# Mutations in a minibinder against an SMI1/KNR4 family protein

The target is an SMI1/KNR4 family protein from Enterobacterales, or possibly one domain of it. Its binding site combines a strand and the loop that follows it with neighbouring loops and a helix, and carries several acidic side chains.

Target sequence: MRFFIGDDGYPSIEANGDFRILIDFLKDDIQRSIYGVNEFIEACKLVRSGSLPFWEGTGNSHTITIKPNGVEIFNEYTEESMIVSSIDEFEGYLEKWKHLISNTSSL

Starting sequence of the 87-residue minibinder: MSEREEREIRRRVILMAESLFERDILNFTPEEIKEEGEKALEGKYPVEVVREGNRFLIVFTGPVTVKAELIKDPAGDYRYTMRLQRR

The two are predicted to dock like this:
């Protein structure tokens, strides 16, 4: 999985098709928002610590369900979903995306 | 409320947010956003709207409470979040 800035200057990810729903979520729902990515990172931390039994929120196109045993990413338009098998894995993708958009958006 | 009904509510609020996004949410007053919210859920729920700078907070009050936050990000992106709460 490769995080990069595309030719149009917009952040993107190159990965196999199994990650398409995750990639769509990062690009469509979080976009270049530091505020947005931090909101999901905090949600991961709250569920992992036991401060919340679960967390559910809906962005532009996807509903994210964070449980102690994994994370579901559900596309509200296509009704397709994928499972990230742990909170730590999902938070890892969020941190990489945050790093990418922080470097490009000094704005 | 059934899972199907909750998905229908989410879908309707998403479509409202997209419409407002295309028309730039900062061009709207809270009263105009309230009217769009009433249309989105067919007037079934009271709608409250508050603007805080570059964001609108929209609350639909019914058997579930729907809280939506529409934000124009400093990078120029439009983002919203929505959470449903049972009462």
């Amino acid at each position: 999985m490769r995080f990069f800035i595309g030719d149009d200057g917009y952040p993107s990810i190159e990965a196999n098709g199994d990650f398409r729903i995750l990639i769509d979520f990062l690009k469509d729902d979080i976009q270049r928002s530091i505020y947005g990515v931090n909101e999901f990172i905090e949600a991961c931390k709250l569920v992992r610590s036991g401060s919340l039994p679960f967390w559910e929120g809906t962005g532009n196109s996807h509903t994210i369900t964070i449980k102690p045993n994994g994370v579901e990413i559900f596309n509200e338009y296509t009704e397709e979903s994928m499972i990230v098998s742990s909170i730590d894995e999902f938070e890892g993708y969020l941190e990489k995306w945050k790093h990418l958009i922080s470097n490009t958006s000094s704005l | 409320m059934s899972e199907r009904e909750e998905r229908e509510i989410r879908r309707r609020v998403i479509l409202m947010a997209e419409s407002l996004f295309e028309r730039d949410i900062l061009n709207f007053t809270p009263e105009e956003i309230k009217e769009e919210g009433e249309k989105a859920l067919e007037g079934k729920y009271p709608v409250e709207v508050v603007r805080e700078g570059n964001r609108f907070l929209i609350v639909f009050t019914g058997p579930v409470t729907v809280k939506a936050e529409l934000i124009k990000d400093p990078a120029g992106d439009y983002r919203y979040t929505m959470r449903l709460q049972r009462r």

The binder initially meets the target in two ways. Its fourth strand makes backbone hydrogen bonds to target Gln31, Thr58 and Asn60, while its first helix reaches target Glu76 and Tyr77. Nothing here is measured experimentally: both the structures and the effects on binding are computational predictions. Each mutant is built on the current lead and compared with it, beginning with the starting design.

1. R11K leaves predicted binding about the same. In the binder's first helix, Arg11 donates a hydrogen bond to the backbone of target Glu76, whereas lysine forms a salt bridge with target Glu79. One polar contact appears to substitute for the other, and the starting design remains the current lead.

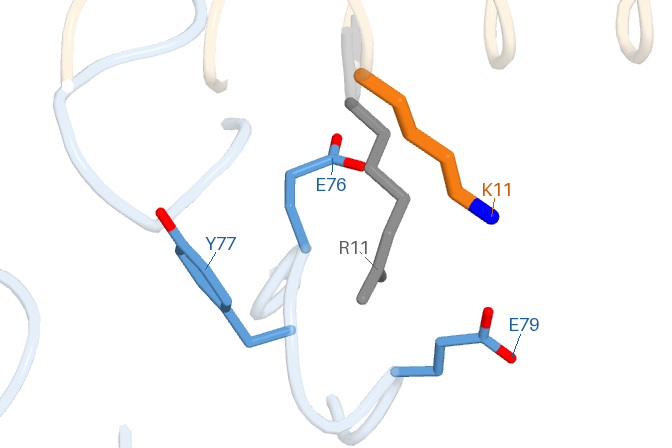
R11K is shown with target Glu76, Tyr77 and Glu79, with the old side chain in gray, the new one in orange and target residues in blue. These views use one predicted model apiece and draw its polar contacts as dashes; the discussion ignores those that don't recur across predictions.

2. R83Q makes little difference to predicted binding and is not kept. Arg83, on the binder's fourth strand, lies against target Trp55 and hydrogen-bonds to the backbone of target Glu56. Glutamine keeps only the tryptophan contact, and binder Asp73 also lets go of target Ser33. The lost interactions seem dispensable here.

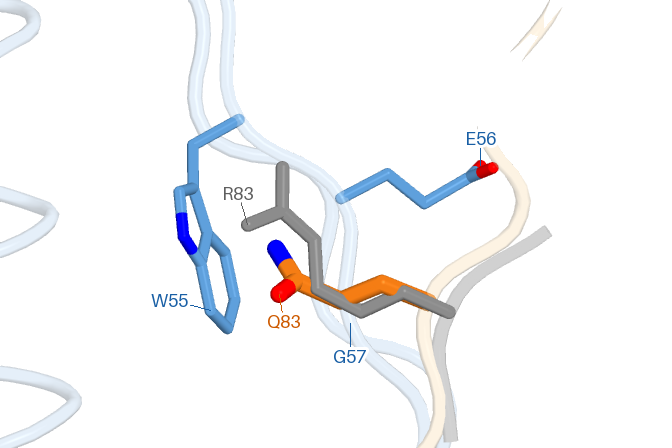
R83Q is shown beside target Trp55, Glu56 and Gly57.

3. R10H together with R79K gives a poorer predicted binder. In the current lead, binder Arg10 pairs with target Glu76, while binder Arg79 rests on target Tyr35 and Gly36 and pairs with target Glu39. The mutant cannot be placed reliably, so its contacts are unknown. Histidine is shorter and mostly uncharged, and lysine lacks arginine's broad guanidinium group, so either change could be responsible.

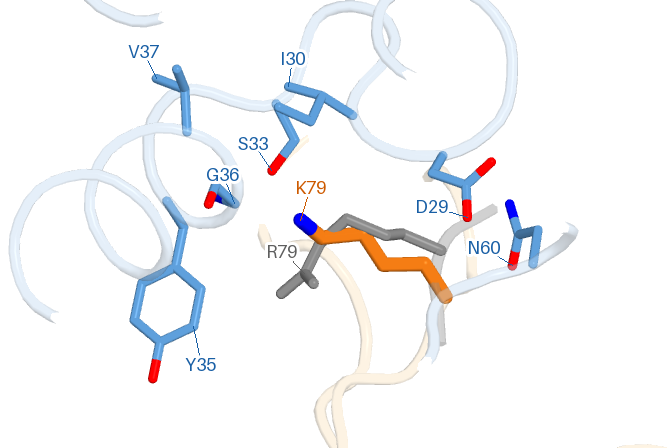
R79K is shown among target Asp29, Ile30, Ser33, Tyr35, Gly36, Val37 and Asn60.

4. With D77Y, predicted binding is essentially unchanged. Asp77, at the start of the binder's fourth strand, sits against target Gln31 and engages target Arg32 through a salt bridge and a hydrogen bond to its backbone. Tyrosine only grazes Gln31. Binder Tyr78 also loses its backbone bond to target Asn60, and binder Asp73 its packing against target Ser33. The contacts do not explain why these losses cost so little, and aspartate stays.

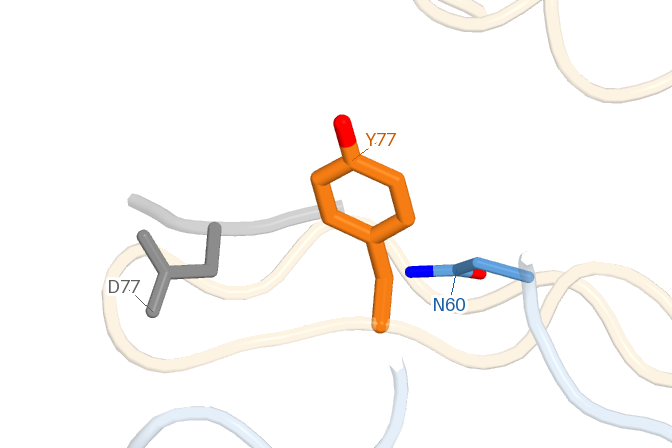
D77Y is shown near target Asn60, with the old binder superimposed on the new pose.

5. Y78Q is neither a better nor a poorer predicted binder. Binder Tyr78 uses its backbone to hydrogen-bond to target Gln31 and Asn60. Glutamine makes no persistent contact, and binder Asp73 no longer rests on target Ser33. The aromatic ring seems unnecessary in this background, although replacing it brings no gain.

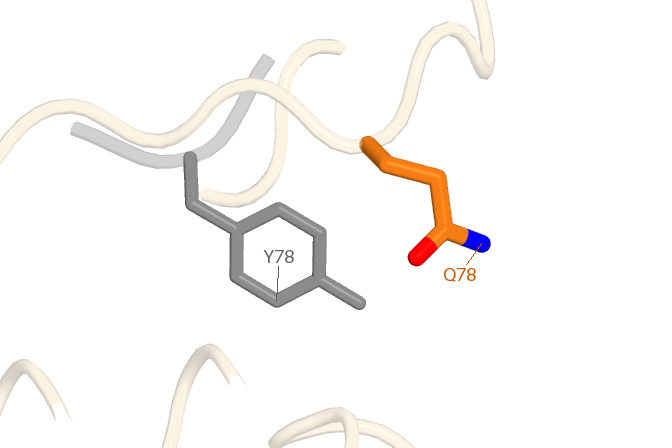
Y78Q is shown with the old binder superimposed on the new pose and no target residue near enough to draw.

6. D77W combined with M82Q is predicted to impair binding. The pair removes the charge that binder Asp77 offers target Arg32 and puts a polar amide where binder Met82 lies against target Thr58. No dependable bound arrangement emerges. Since position 77 tolerates tyrosine, suspicion falls on the loss of methionine, but tryptophan is bulkier still and the two effects cannot be separated.

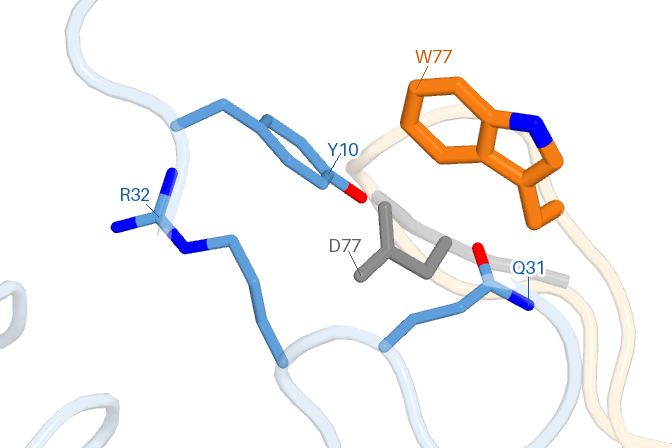
D77W is shown with target Tyr10, Gln31 and Arg32.

7. T81K has no appreciable effect on predicted binding. Thr81, on the binder's fourth strand, only brushes target Glu39 and Thr58. Lysine reaches Glu39, lying against it and forming a salt bridge, and binder Arg10 settles against target Glu76. However, binder Tyr80 loses its hydrogen bond to the backbone of target Gly59. The gains and the loss may cancel, and the mutation is not kept.

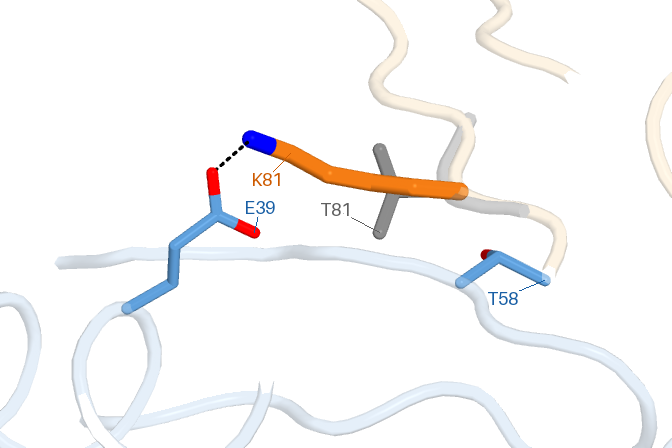
T81K is shown beside target Glu39 and Thr58.

8. Y78S leaves predicted binding about level. Serine preserves the binder's backbone hydrogen bonds to target Gln31 and Asn60, which makes sense for bonds that do not involve the ring. Binder Asp73 loses its hold on target Ser33 at no evident cost. The starting design is still the current lead.

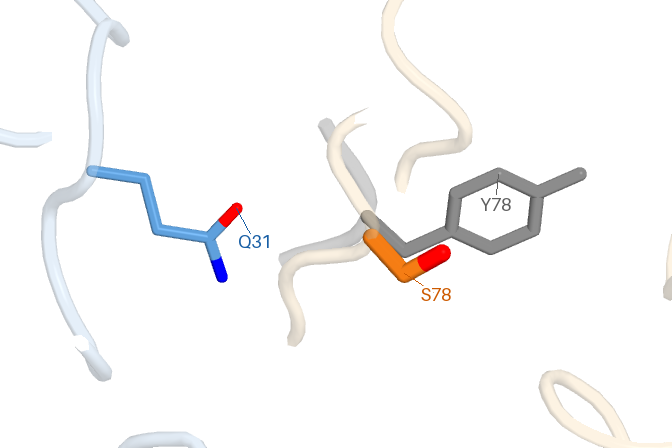
Y78S is shown next to target Gln31.

9. A75N together with T81S gives a much better predicted binder. In a binder loop, the backbone hydrogen bond from Ala75 to target Arg32 gives way to a glancing contact, while binder Ser81 only skims target Thr58. The gains appear elsewhere: binder Arg10 adds a salt bridge to target Glu56, and binder Arg79 moves against target Ser33. Binder Ile71 and Asp73 release target Tyr35 and Ser33, respectively. The binder may be seating itself differently, though neither mutation can be credited alone. Both are carried forward in the current lead.

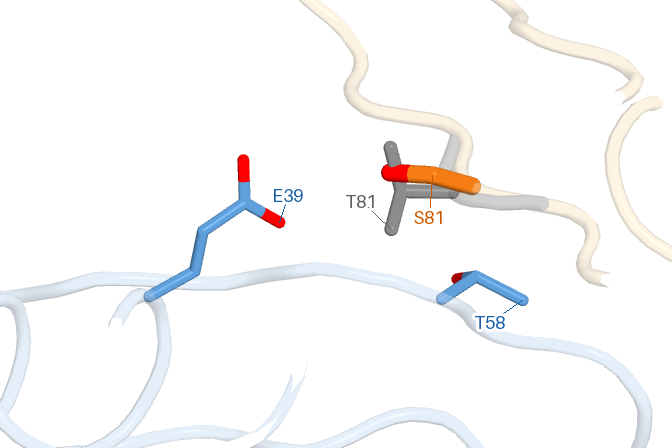
T81S is shown with target Glu39 and Thr58.

10. With Y78I, predicted binding is much weaker. The binder's backbone bonds to target Gln31 and Asn60 survive, so the contacts offer no explanation. Glutamine and serine are tolerated here in the starting design. Isoleucine's branching near the backbone may be awkward, or the current lead may depend more on tyrosine than the start does.

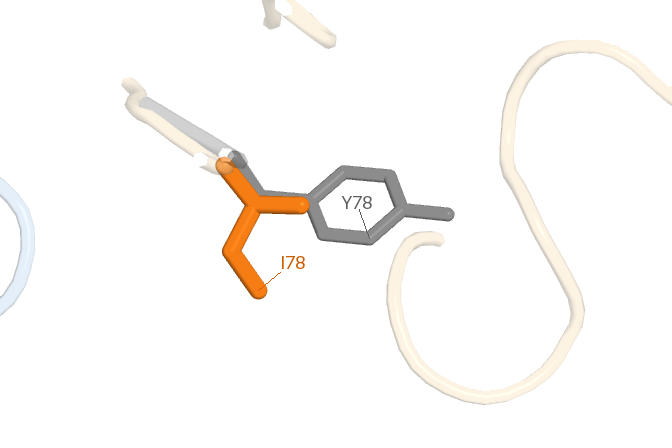
Y78I is shown with no target residue close enough to draw.

11. M82L is predicted to impair binding severely. Binder Met82 joins target Thr58 through both a backbone-to-backbone hydrogen bond and packing, while the leucine mutant has no trustworthy placement. Hydrophobicity alone is apparently insufficient, and methionine's flexible, unbranched chain may fit where a branched one cannot.

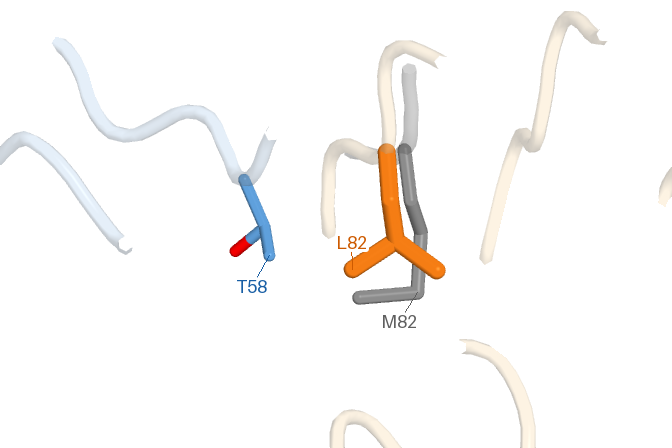
M82L is shown beside target Thr58.

12. R79N makes a much poorer predicted binder. In the current lead, binder Arg79 lies against target Ser33 and hydrogen-bonds to it. Asparagine makes only a faint contact with target Gln31, and the binder sits differently on the target. Arginine's reach and positive charge probably help position the strand on this acidic surface.

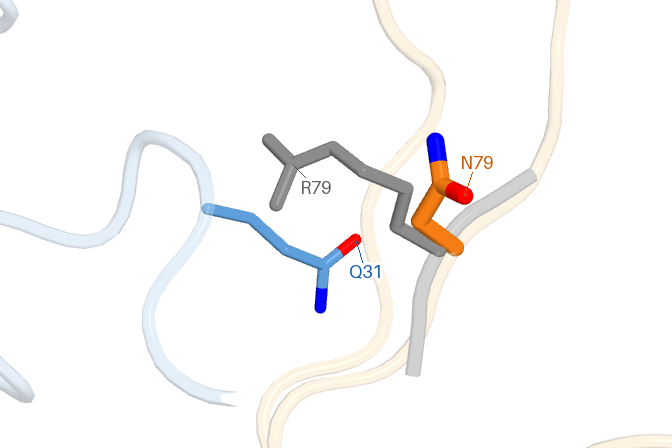
R79N is shown near target Gln31, with the old binder superimposed on the new pose.

13. N75W greatly weakens predicted binding. Binder Asn75 hardly reaches target Arg32, whereas tryptophan lies against both Arg32 and target Leu107. Binder Tyr80 also recovers its hydrogen bond to the backbone of target Gly59. These added contacts do not account for the outcome, though a bulky ring might disturb a loop that accommodates alanine or asparagine.

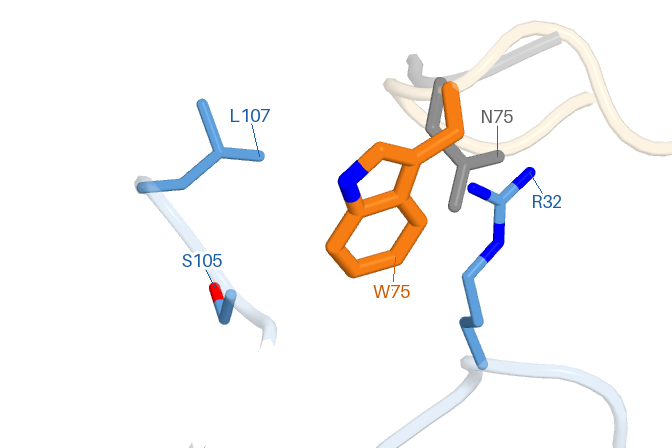
N75W is shown with target Arg32, Ser105 and Leu107.

14. R10K combined with D73L is a much poorer predicted binder. Binder Arg10 bridges target Glu56 and Glu76, but lysine holds only Glu56. On the binder's third strand, leucine is as marginal a partner for target Ser33 as aspartate is. Binder Arg79 meanwhile leaves Ser33 for target Gly36 and Glu39. Losing the guanidinium between the glutamates is a plausible cause, but D73L may contribute.

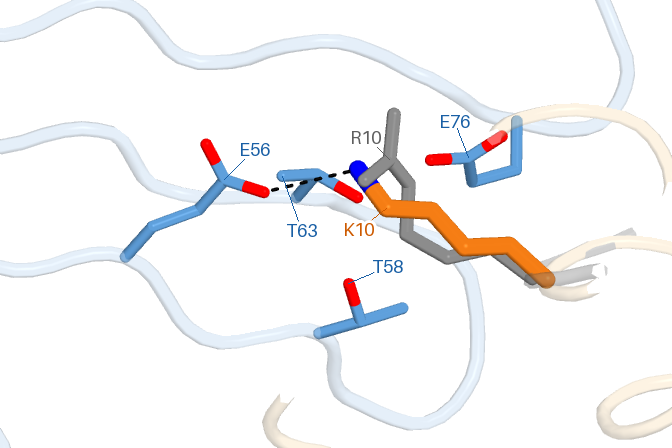
R10K is shown among target Glu56, Thr58, Thr63 and Glu76.

15. With Y80F, predicted binding is much stronger. Both residues, midway along the binder's fourth strand, cover target Gly59 and Asn60 and make a backbone hydrogen bond to Asn60. The tyrosine hydroxyl's original bond to Gly59 is already absent in the current lead, so removing it may avoid the cost of partly burying an unpaired polar group. This mutant becomes the current lead.

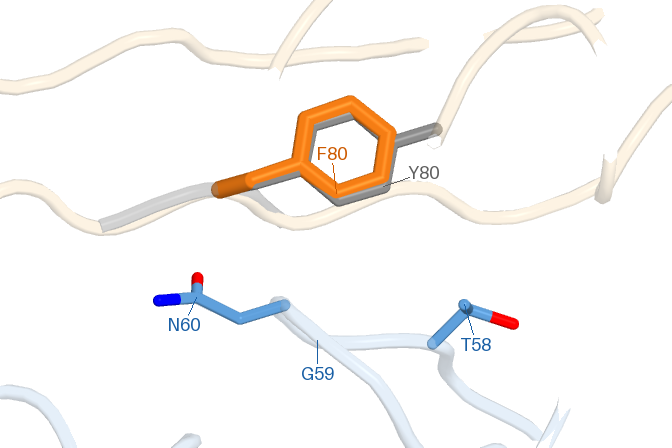
Y80F is shown beside target Thr58, Gly59 and Asn60.

16. R10H, on its own, is predicted to impair binding greatly. Binder Arg10 forms a salt bridge with target Glu56 and leans on target Glu76. Histidine instead hydrogen-bonds to the backbone of target Gly59 and Asn60 and rests against Asn60, with the binder in a different orientation. A short, mostly neutral ring seems unable to anchor the helix at the acidic patch.

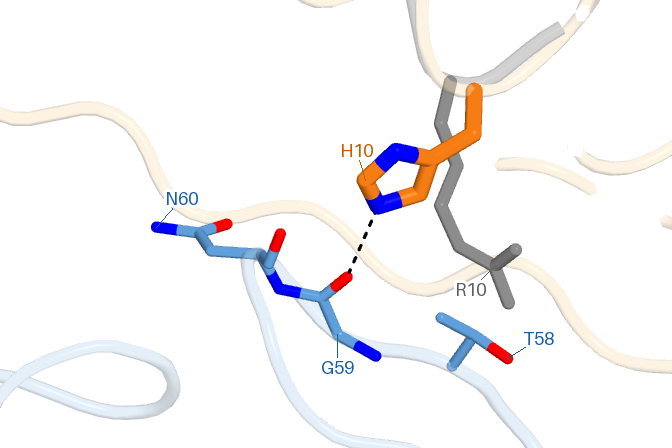
R10H is shown with target Thr58, Gly59 and Asn60, with the old binder superimposed on the new pose.

17. F80L is predicted to improve binding. Leucine keeps the packing against target Gly59 and the backbone bond to target Asn60, although it no longer covers Asn60. Binder Arg11 gains a hydrogen bond to the backbone of target Glu76. An aromatic ring is apparently unnecessary, and a smaller nonpolar group may let the binder settle more comfortably. The mutation is kept.

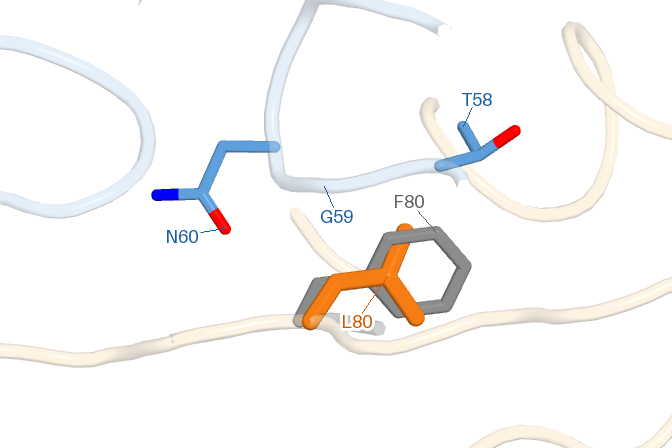
F80L is shown next to target Thr58, Gly59 and Asn60.

The best design in the series is mutant 17, which carries A75N, Y80L and T81S relative to the start. It is a much better predicted binder than the starting design, and its interface is modelled with confidence.

Final sequence: MSEREEREIRRRVILMAESLFERDILNFTPEEIKEEGEKALEGKYPVEVVREGNRFLIVFTGPVTVKAELIKDPNGDYRLSMRLQRR

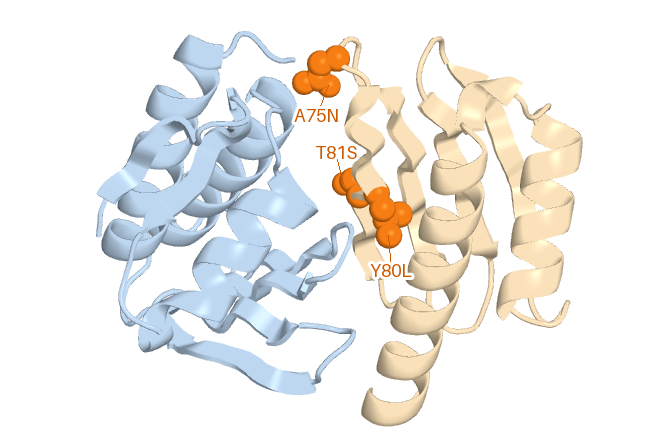
The whole final complex is shown with the target in pale blue, the binder in pale orange and the side chains that differ from the start as orange spheres.

Against this target, the predictions favor a helix that presents positive charge to the glutamates. Binder Arg7, Arg10 and Arg11 pair with target Glu76, Glu56 and Glu79, respectively, while binder Ile14 and Glu18 meet target Tyr77. Arginine is preferred at binder position 10, where every mutant that replaces it fares worse. Position 11 accepts lysine in the starting design.

They also favor a strand whose backbone bonds to target Gln31, Asn60 and Thr58 from binder positions 78, 80 and 82. The preferred binder side chains are a long, charged arginine at 79, a nonpolar residue at 80 (leucine over phenylalanine, and both over tyrosine) and a flexible methionine at 82, with Asn75 and Ser81 supported as a pair. Binder positions 77 and 83 look more forgiving, at least in the starting design. The substitutions to avoid are histidine at 10, tryptophan at 75, isoleucine at 78, asparagine at 79 and leucine at 82, even where they preserve or add contacts.